Target, a HEAT repeat domain-containing protein from Limnospira (possibly one domain of it): MMKDKCIDELIDILETTTDERTRRRAAENLGQIGKGNKTAISALVNLLETTTDKSTRIQAAENLGQIHPELGREWLAHPFTLTKPSDSAVY

Starting nanobody, numbered sequentially along its chain: EVQLVESGGGQVETGGSLRLSCQASGSLSSLVLMAWFRQRPGKEREFVATILIKSGATTYGSSVKGRFTISRDNAKSTVYLQMNSLKPEDTAVYYCYALSGSSDSWGQGTQVTVSS

A model of the two together, with the target as the first chain:
Amino acid sequence: MMKDKCIDELIDILETTTDERTRRRAAENLGQIGKGNKTAISALVNLLETTTDKSTRIQAAENLGQIHPELGREWLAHPFTLTKPSDSAVY
Amino acid sequence: EVQLVESGGGQVETGGSLRLSCQASGSLSSLVLMAWFRQRPGKEREFVATILIKSGATTYGSSVKGRFTISRDNAKSTVYLQMNSLKPEDTAVYYCYALSGSSDSWGQGTQVTVSS
């Protein structure tokens, strides 16, 4: 119960802050307390996907490895390859 | 709640190809990613591939990179795993996985058998 409220507060920080250092700190804190929490995992995946800051992307991947090892283990070793659809190309 | 149904498994010879499909249904608006995992005989379940729903970004497990390709159709409700250059070591039950906002879901699994 208390841990879930802390997780919700950290996610709110991730989503609303304009400061990348604050965002990275929130991501690090989620990595410490969010193991197995699907809301925390989803929030870090969203951060990894949407951030344009390389340090924040690395931090998100590291913390995913801590809270969802099955998903995150390979992501630390093999960074995501962004594949934009070129002119609505078929996937 | 997201429901997942895999299909496309079967038996193929070494060097062959198969294409797995995973159709998602239910509440898809908060879908974050879809992935494939596999469980080889006597082994723990292992990561195969993932695709992020918003960006289409992908990543692969080291044992399948270069041989397998995860993709998604235009409707965003079906993901595929194209498996090329198959080896006997790829014999496993393959599971589709979906992560939504506060929950995740697993498919029932589909058997892939690669004969030598």

The site is mostly helical. The binder's CDR3 lies against target K38, I41 and S42, and CDR1 covers target V45, L71 and W75. CDR2 reaches target E49, W75 and the stretch from H78 to L82, while framework residues meet target E70, L71 and E74. All structures and binding effects here are model predictions, and none is an experimental finding.

The first variant changes L to I at position 33 and S to D at position 102. The complex is predicted to be more loosely bound, with no reliable pose. Binder L33 rests on target V45, L71 and W75, and isoleucine, which branches nearer the backbone, may fit this hydrophobic patch less well. Binder S102 only grazes target K38 and T39, but either substitution could be responsible.

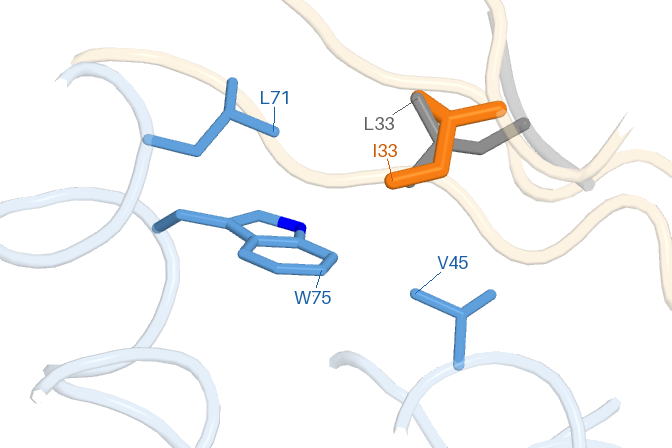
L to I at binder position 33 near target V45, L71 and W75, with the old side chain gray, the new one orange and target residues blue. Each close-up shows one of several predicted models, with close polar atoms joined by dashes; some don't hold up in repeat predictions, and the text doesn't count them.

When D to E at position 104 is introduced into the starting design, predicted binding weakens. Binder D104 packs against target K38 and forms a salt bridge with it. Glutamate keeps the charge, yet the variant cannot be placed with confidence, which suggests that side-chain length matters here.

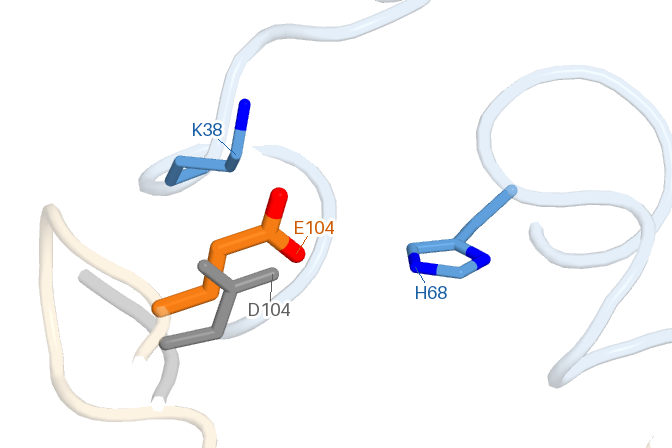
D to E at binder position 104, with target K38 and H68.

For S to R at position 55, A to T at position 57 and S to F at position 103, the computed verdict is unfavorable. Binder S55 hydrogen bonds to target E49, A57 sits against target F80 and L82, and S103 hardly meets target K38. All three replacements are larger, so crowding is plausible, but there is no dependable pose in which to check.

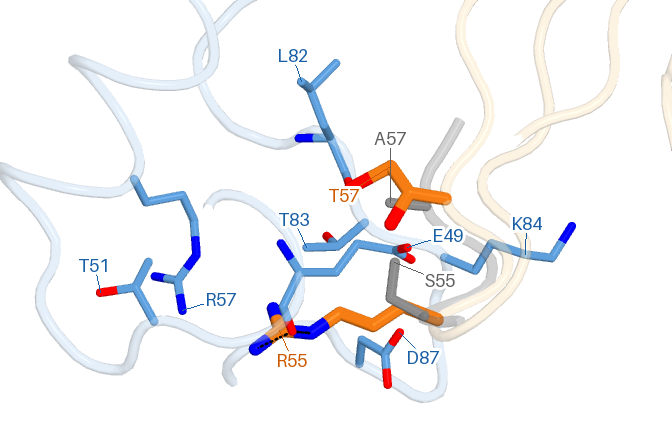
S to R at binder position 55 and A to T at 57, with target residues including E49, L82 and T83.

With L to I at position 52 and T to I at position 59, the modelled complex seems less tightly held, and its arrangement is uncertain. Binder L52 lies against target E49 and F80. Binder T59 touches target W75 and F80 and hydrogen bonds to the backbone of H78. Isoleucine has no polar side-chain group for that bond, which may be part of the cost.

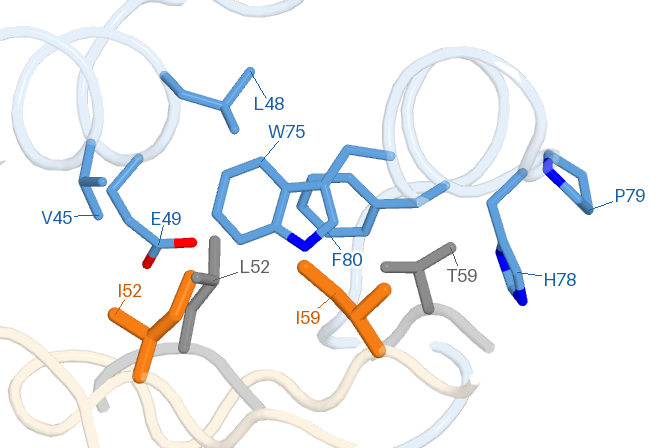
L to I at binder position 52 and T to I at 59, with target residues including E49, W75, H78 and F80.

Introducing V to R at position 32 and S to T at position 100 weakens predicted binding and leaves no trustworthy pose. Binder V32 contacts target V45, a nonpolar neighbor that a long, charged arginine may suit poorly. Binder S100 bonds to target S42 through its backbone, which threonine could also do in principle. The two effects cannot be separated.

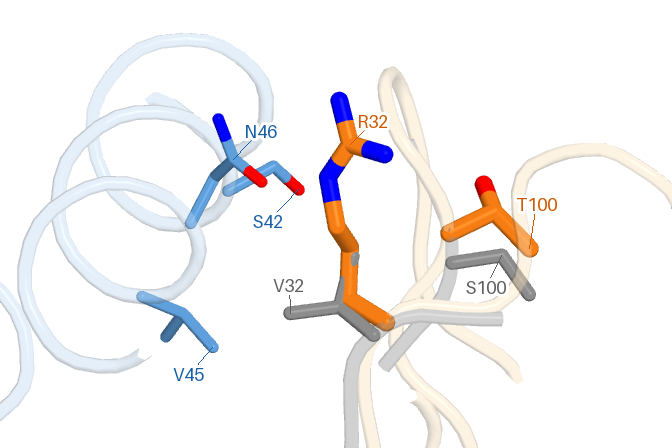
V to R at binder position 32 and S to T at 100, with target S42, V45 and N46.

The next variant changes L to N at position 99, S to D at position 100 and G to N at position 101. Its computed verdict is unfavorable, and the binder finds no clear placement. Binder L99 packs against target I41 and S42, while the backbones of S100 and G101 hydrogen bond to that same serine. Making this whole CDR3 segment more polar may sacrifice the hydrophobic contact that steadies it.

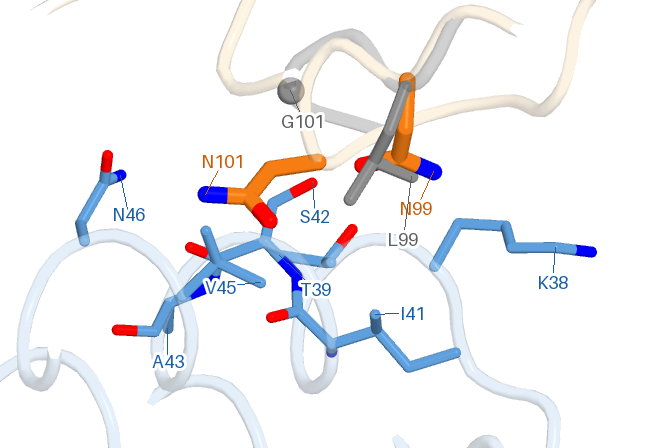
L to N at binder position 99 and G to N at 101, laid onto the earlier design's pose, with target residues including I41 and S42.

With S to A at position 55 alone, the complex is predicted to be looser. Binder S55 hydrogen bonds to target E49 through both its backbone and its side chain. Alanine removes only the hydroxyl, and the pose becomes unreliable, so the bond from that hydroxyl to the carboxylate probably helps locate CDR2.

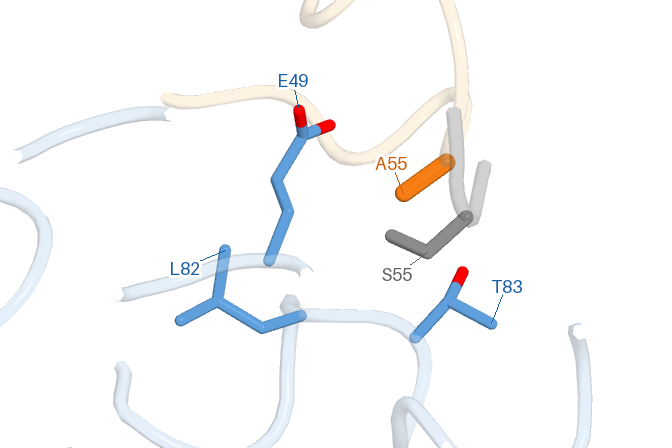
S to A at binder position 55, with target E49, L82 and T83.

When I to G at position 53 and G to R at position 101 enter the starting design, predicted binding improves. Binder I53 only brushes target E49, and G53 has no steady target contact. Binder R101 keeps the backbone bond to target S42 and adds a salt bridge with target E15. Elsewhere, binder L33 loses contact with target W75, and binder L52 and T59 leave target F80. The new charge pair is a plausible source of the gain, though it is not tested alone. Both substitutions are carried forward in the best design so far.

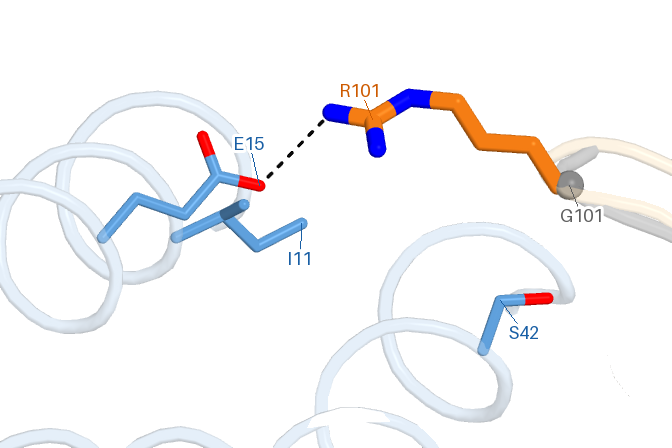
G to R at binder position 101, with target I11, E15 and S42.

For L to K at position 52 with S to P at position 102, the computed verdict is strongly unfavorable. Binder L52 now lies against target E49, W75 and L82, and S102 remains at the fringe near target K38 and T39. Lysine brings a charge to a partly hydrophobic surface, and proline restricts the CDR3 backbone. Either might explain why no credible pose emerges.

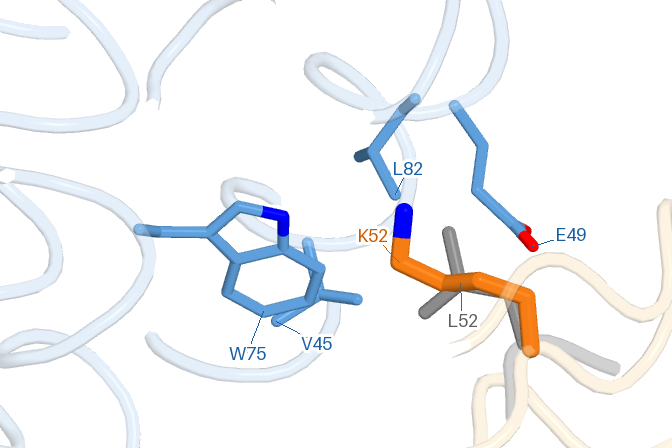
L to K at binder position 52, with target V45, E49, W75 and L82.

With Y to R at position 97, the modelled complex seems far more loosely bound and has no settled pose. Binder Y97 hydrogen bonds to target H68. Arginine can also donate hydrogen bonds, but it is flexible and charged, so the position probably depends on a neutral ring presenting its hydroxyl at the right distance.

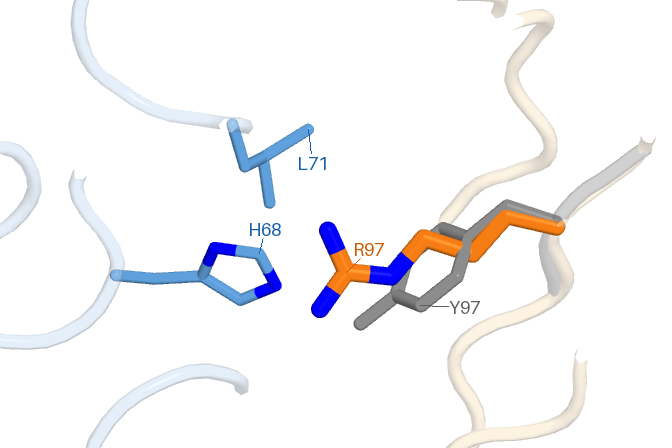
Y to R at binder position 97, laid onto the earlier design's pose, with target H68 and L71.

Introducing V to T at position 32 leaves predicted binding essentially unchanged. Threonine has nearly the shape of valine, keeps its packing against target S42 and V45, and adds a hydrogen bond to S42. Binder L33 also regains target W75. The new bond may only repay the cost of taking a hydroxyl out of water. V32 stays.

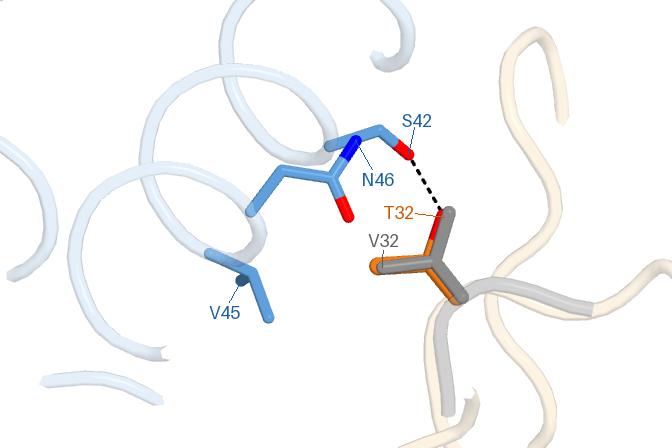
V to T at binder position 32, with target S42, V45 and N46.

For S to V at position 100, the computed verdict is unfavorable. The backbone bond to target S42 survives, and the shifts appear in CDR2. Binder T50 and L52 pick up target F80, binder K54 bonds to target N46, and L52 loses target W75. These contacts do not clearly explain the decline. Valine, like the threonine tried earlier, branches close to the backbone and may be awkward in this loop.

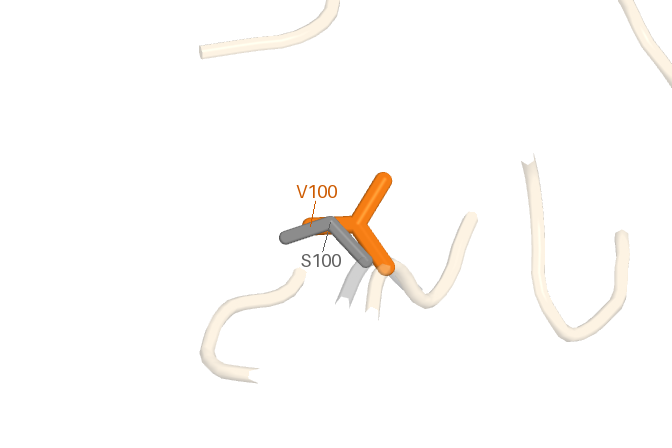
S to V at binder position 100, with no target residue close enough to be drawn.

With V to W at position 32, T to K at position 58 and T to D at position 59, the complex is predicted to be much looser, and no pose is convincing. Tryptophan may be too large for the space binder V32 fills against target S42 and V45. Binder T58 now only skims target T81 through P85. Binder T59 hydrogen bonds to target W75 and packs against it and L82, and aspartate there would put a negative charge near target E74. The blame cannot be divided.

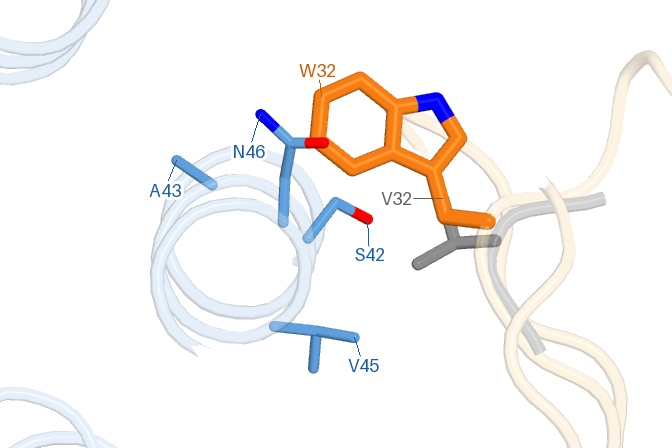
V to W at binder position 32, with target S42, A43, V45 and N46.

When T to E at position 58 and L to V at position 99 are introduced, predicted binding weakens sharply and the pose is lost. Binder T58 has little contact to give up, whereas L99 packs against target I41. The shorter valine may fail to reach that residue, although the added charge at position 58 could also contribute.

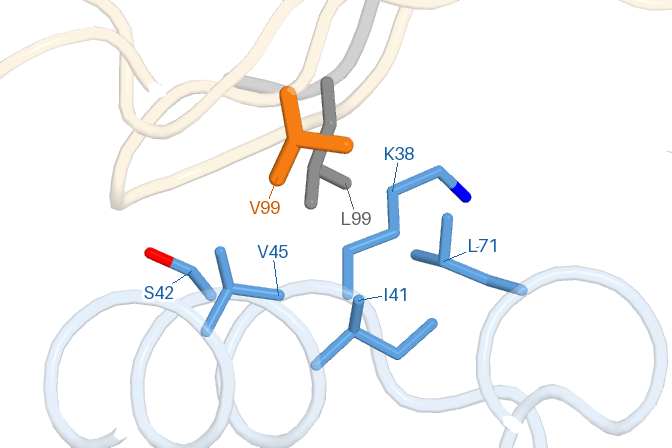
L to V at binder position 99, with target residues including I41, S42 and V45.

For L to R at position 52, Y to L at position 97 and D to N at position 104, the computed verdict is strongly unfavorable, with no dependable placement. Arginine replaces the leucine lying on target E49, W75 and L82. Binder L97 lacks the hydroxyl that bonds to target H68, and N104 lacks the charge that pairs with target K38. Any of these changes could matter.

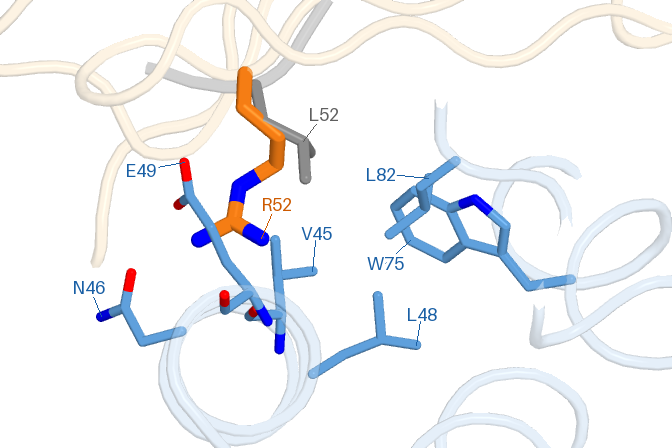
L to R at binder position 52, laid onto the earlier design's pose, with target residues including E49, W75 and L82.

With T to K at position 59, the modelled complex seems far more tightly bound. Binder T59 hydrogen bonds to target W75 and packs against W75 and L82. K59 instead lies along target E74 and W75 and hydrogen bonds to target T81 and the backbone of H78. Lysine appears to suit this spot because its carbon chain can cover the tryptophan while its amine reaches the polar groups beyond. Binder F47 also gains contact with target L71, and binder L99 with target S42. This single substitution is carried forward.

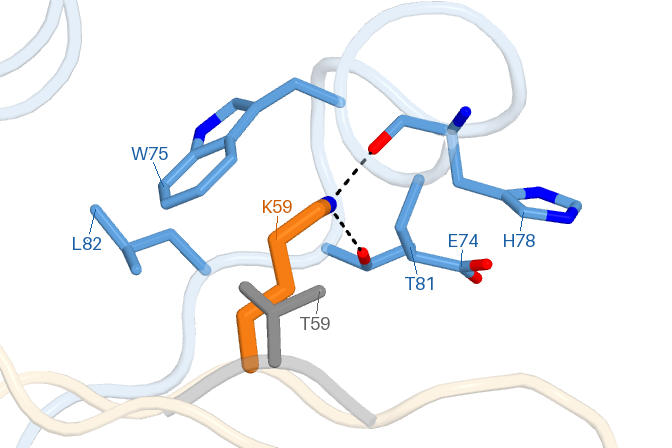
T to K at binder position 59, with target E74, W75, H78, T81 and L82.

Introducing L to A at position 33, T to N at position 50 and S to G at position 102 greatly weakens predicted binding and leaves the pose unresolved. Binder L33 covers target V45 and L71, T50 touches target W75, and S102 is marginal. Alanine likely leaves a gap over the hydrophobic patch, though a more polar position 50 or a more flexible CDR3 may also hurt.

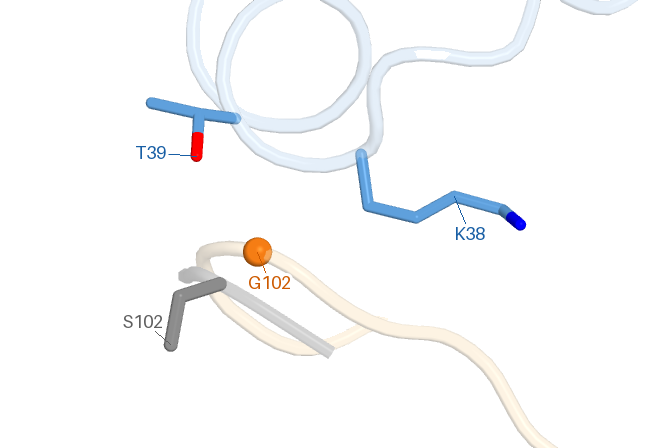
S to G at binder position 102, with target K38 and T39.

For G to D at position 56, S to Y at position 100 and S to D at position 103, the computed verdict is favorable. Their own contacts hardly change: binder D56 still only grazes target P85, Y100 keeps the backbone bond to target S42, and D103 stays at the margin of target K38. Elsewhere, binder K59 gains a salt bridge with target E74, binder L99 reaches target V45 and binder W106 meets target E70, while binder F47 loses target L71. The gain may reflect a small resettling of the interface, and no one substitution can be credited. All three join the best design so far.

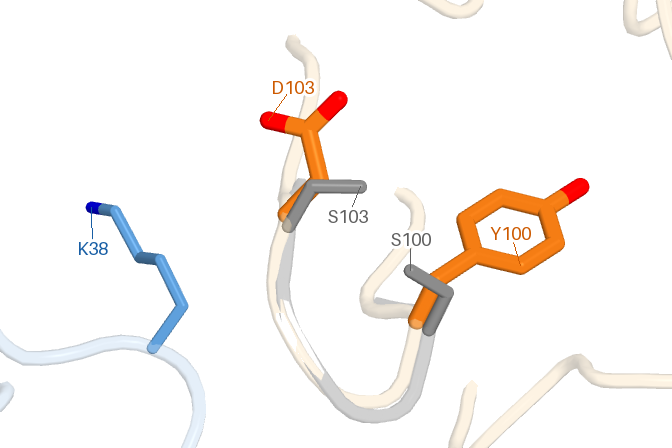
S to Y at binder position 100 and S to D at 103, with target K38.

With L to Y at position 52, the complex is predicted to be about as tightly bound as before. Tyrosine keeps the contacts with target E49, W75 and L82, and also packs against target V45 and bonds to its backbone. However, binder V32 loses its packing on target S42, and binder S55 its packing on target E49, which may offset the additions. L52 stays.

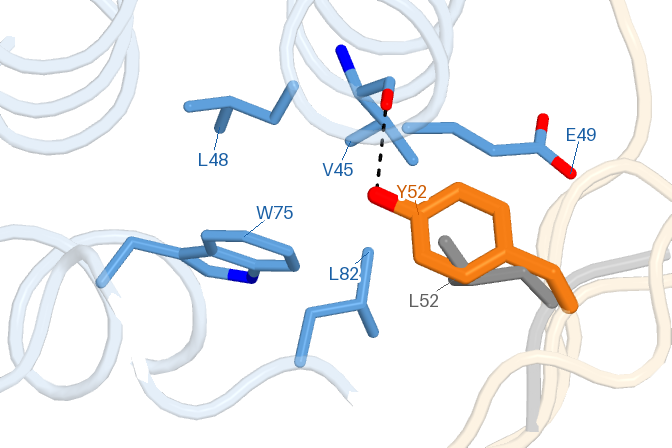
L to Y at binder position 52, with target V45, L48, E49, W75 and L82.

The best design overall carries G53, D56, K59, Y100, R101 and D103. It is predicted to bind far better than the start, with a confidently modelled interface.

Final sequence: EVQLVESGGGQVETGGSLRLSCQASGSLSSLVLMAWFRQRPGKEREFVATILGKSDATKYGSSVKGRFTISRDNAKSTVYLQMNSLKPEDTAVYYCYALYRSDDSWGQGTQVTVSS

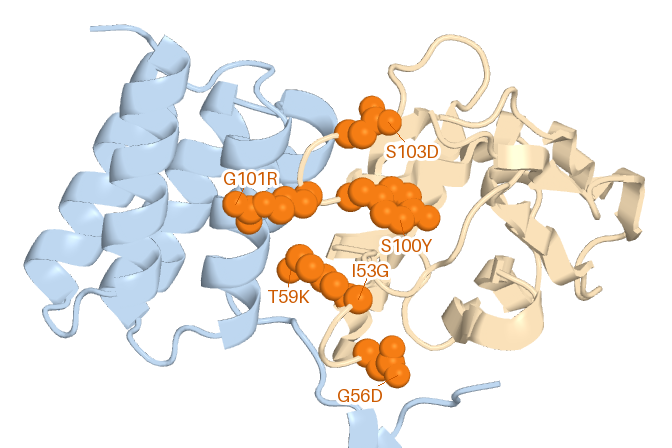
The whole final complex, with the target pale blue, the binder pale orange and the side chains that differ from the start as orange spheres.

Against this target, the predictions favor a hydrophobic center held in place by well-fitted polar contacts. Binder V32, L33, F37 and L99 cover target I41, V45 and L71, and binder L52 lies on target W75 and L82. Threonine is tolerated at position 32 and tyrosine at 52, neither with a predicted gain.

The clearest single improvement is lysine at binder position 59, which spans target W75 and reaches E74, H78 and T81. Single substitutions also support keeping a serine hydroxyl at 55 for target E49, tyrosine at 97 for target H68, and the short acidic aspartate at 104 for target K38. Binder R45 pairs with target E70 but is never varied. Positions 100 and 101 hold target S42 through their backbones and accept tyrosine and arginine. The salt bridge from R101 to target E15 is absent from the final model, where R101 has a backbone bond to target T39, so that bridge is an uncertain feature to build on.

The predictions disfavor alanine at 55, arginine at 97, valine at 100 and glutamate at 104. On weaker evidence, from combined substitutions, they also disfavor very large residues at 32, smaller or differently branched ones at 33 and 99, positive charge at 52, and isoleucine or aspartate at 59.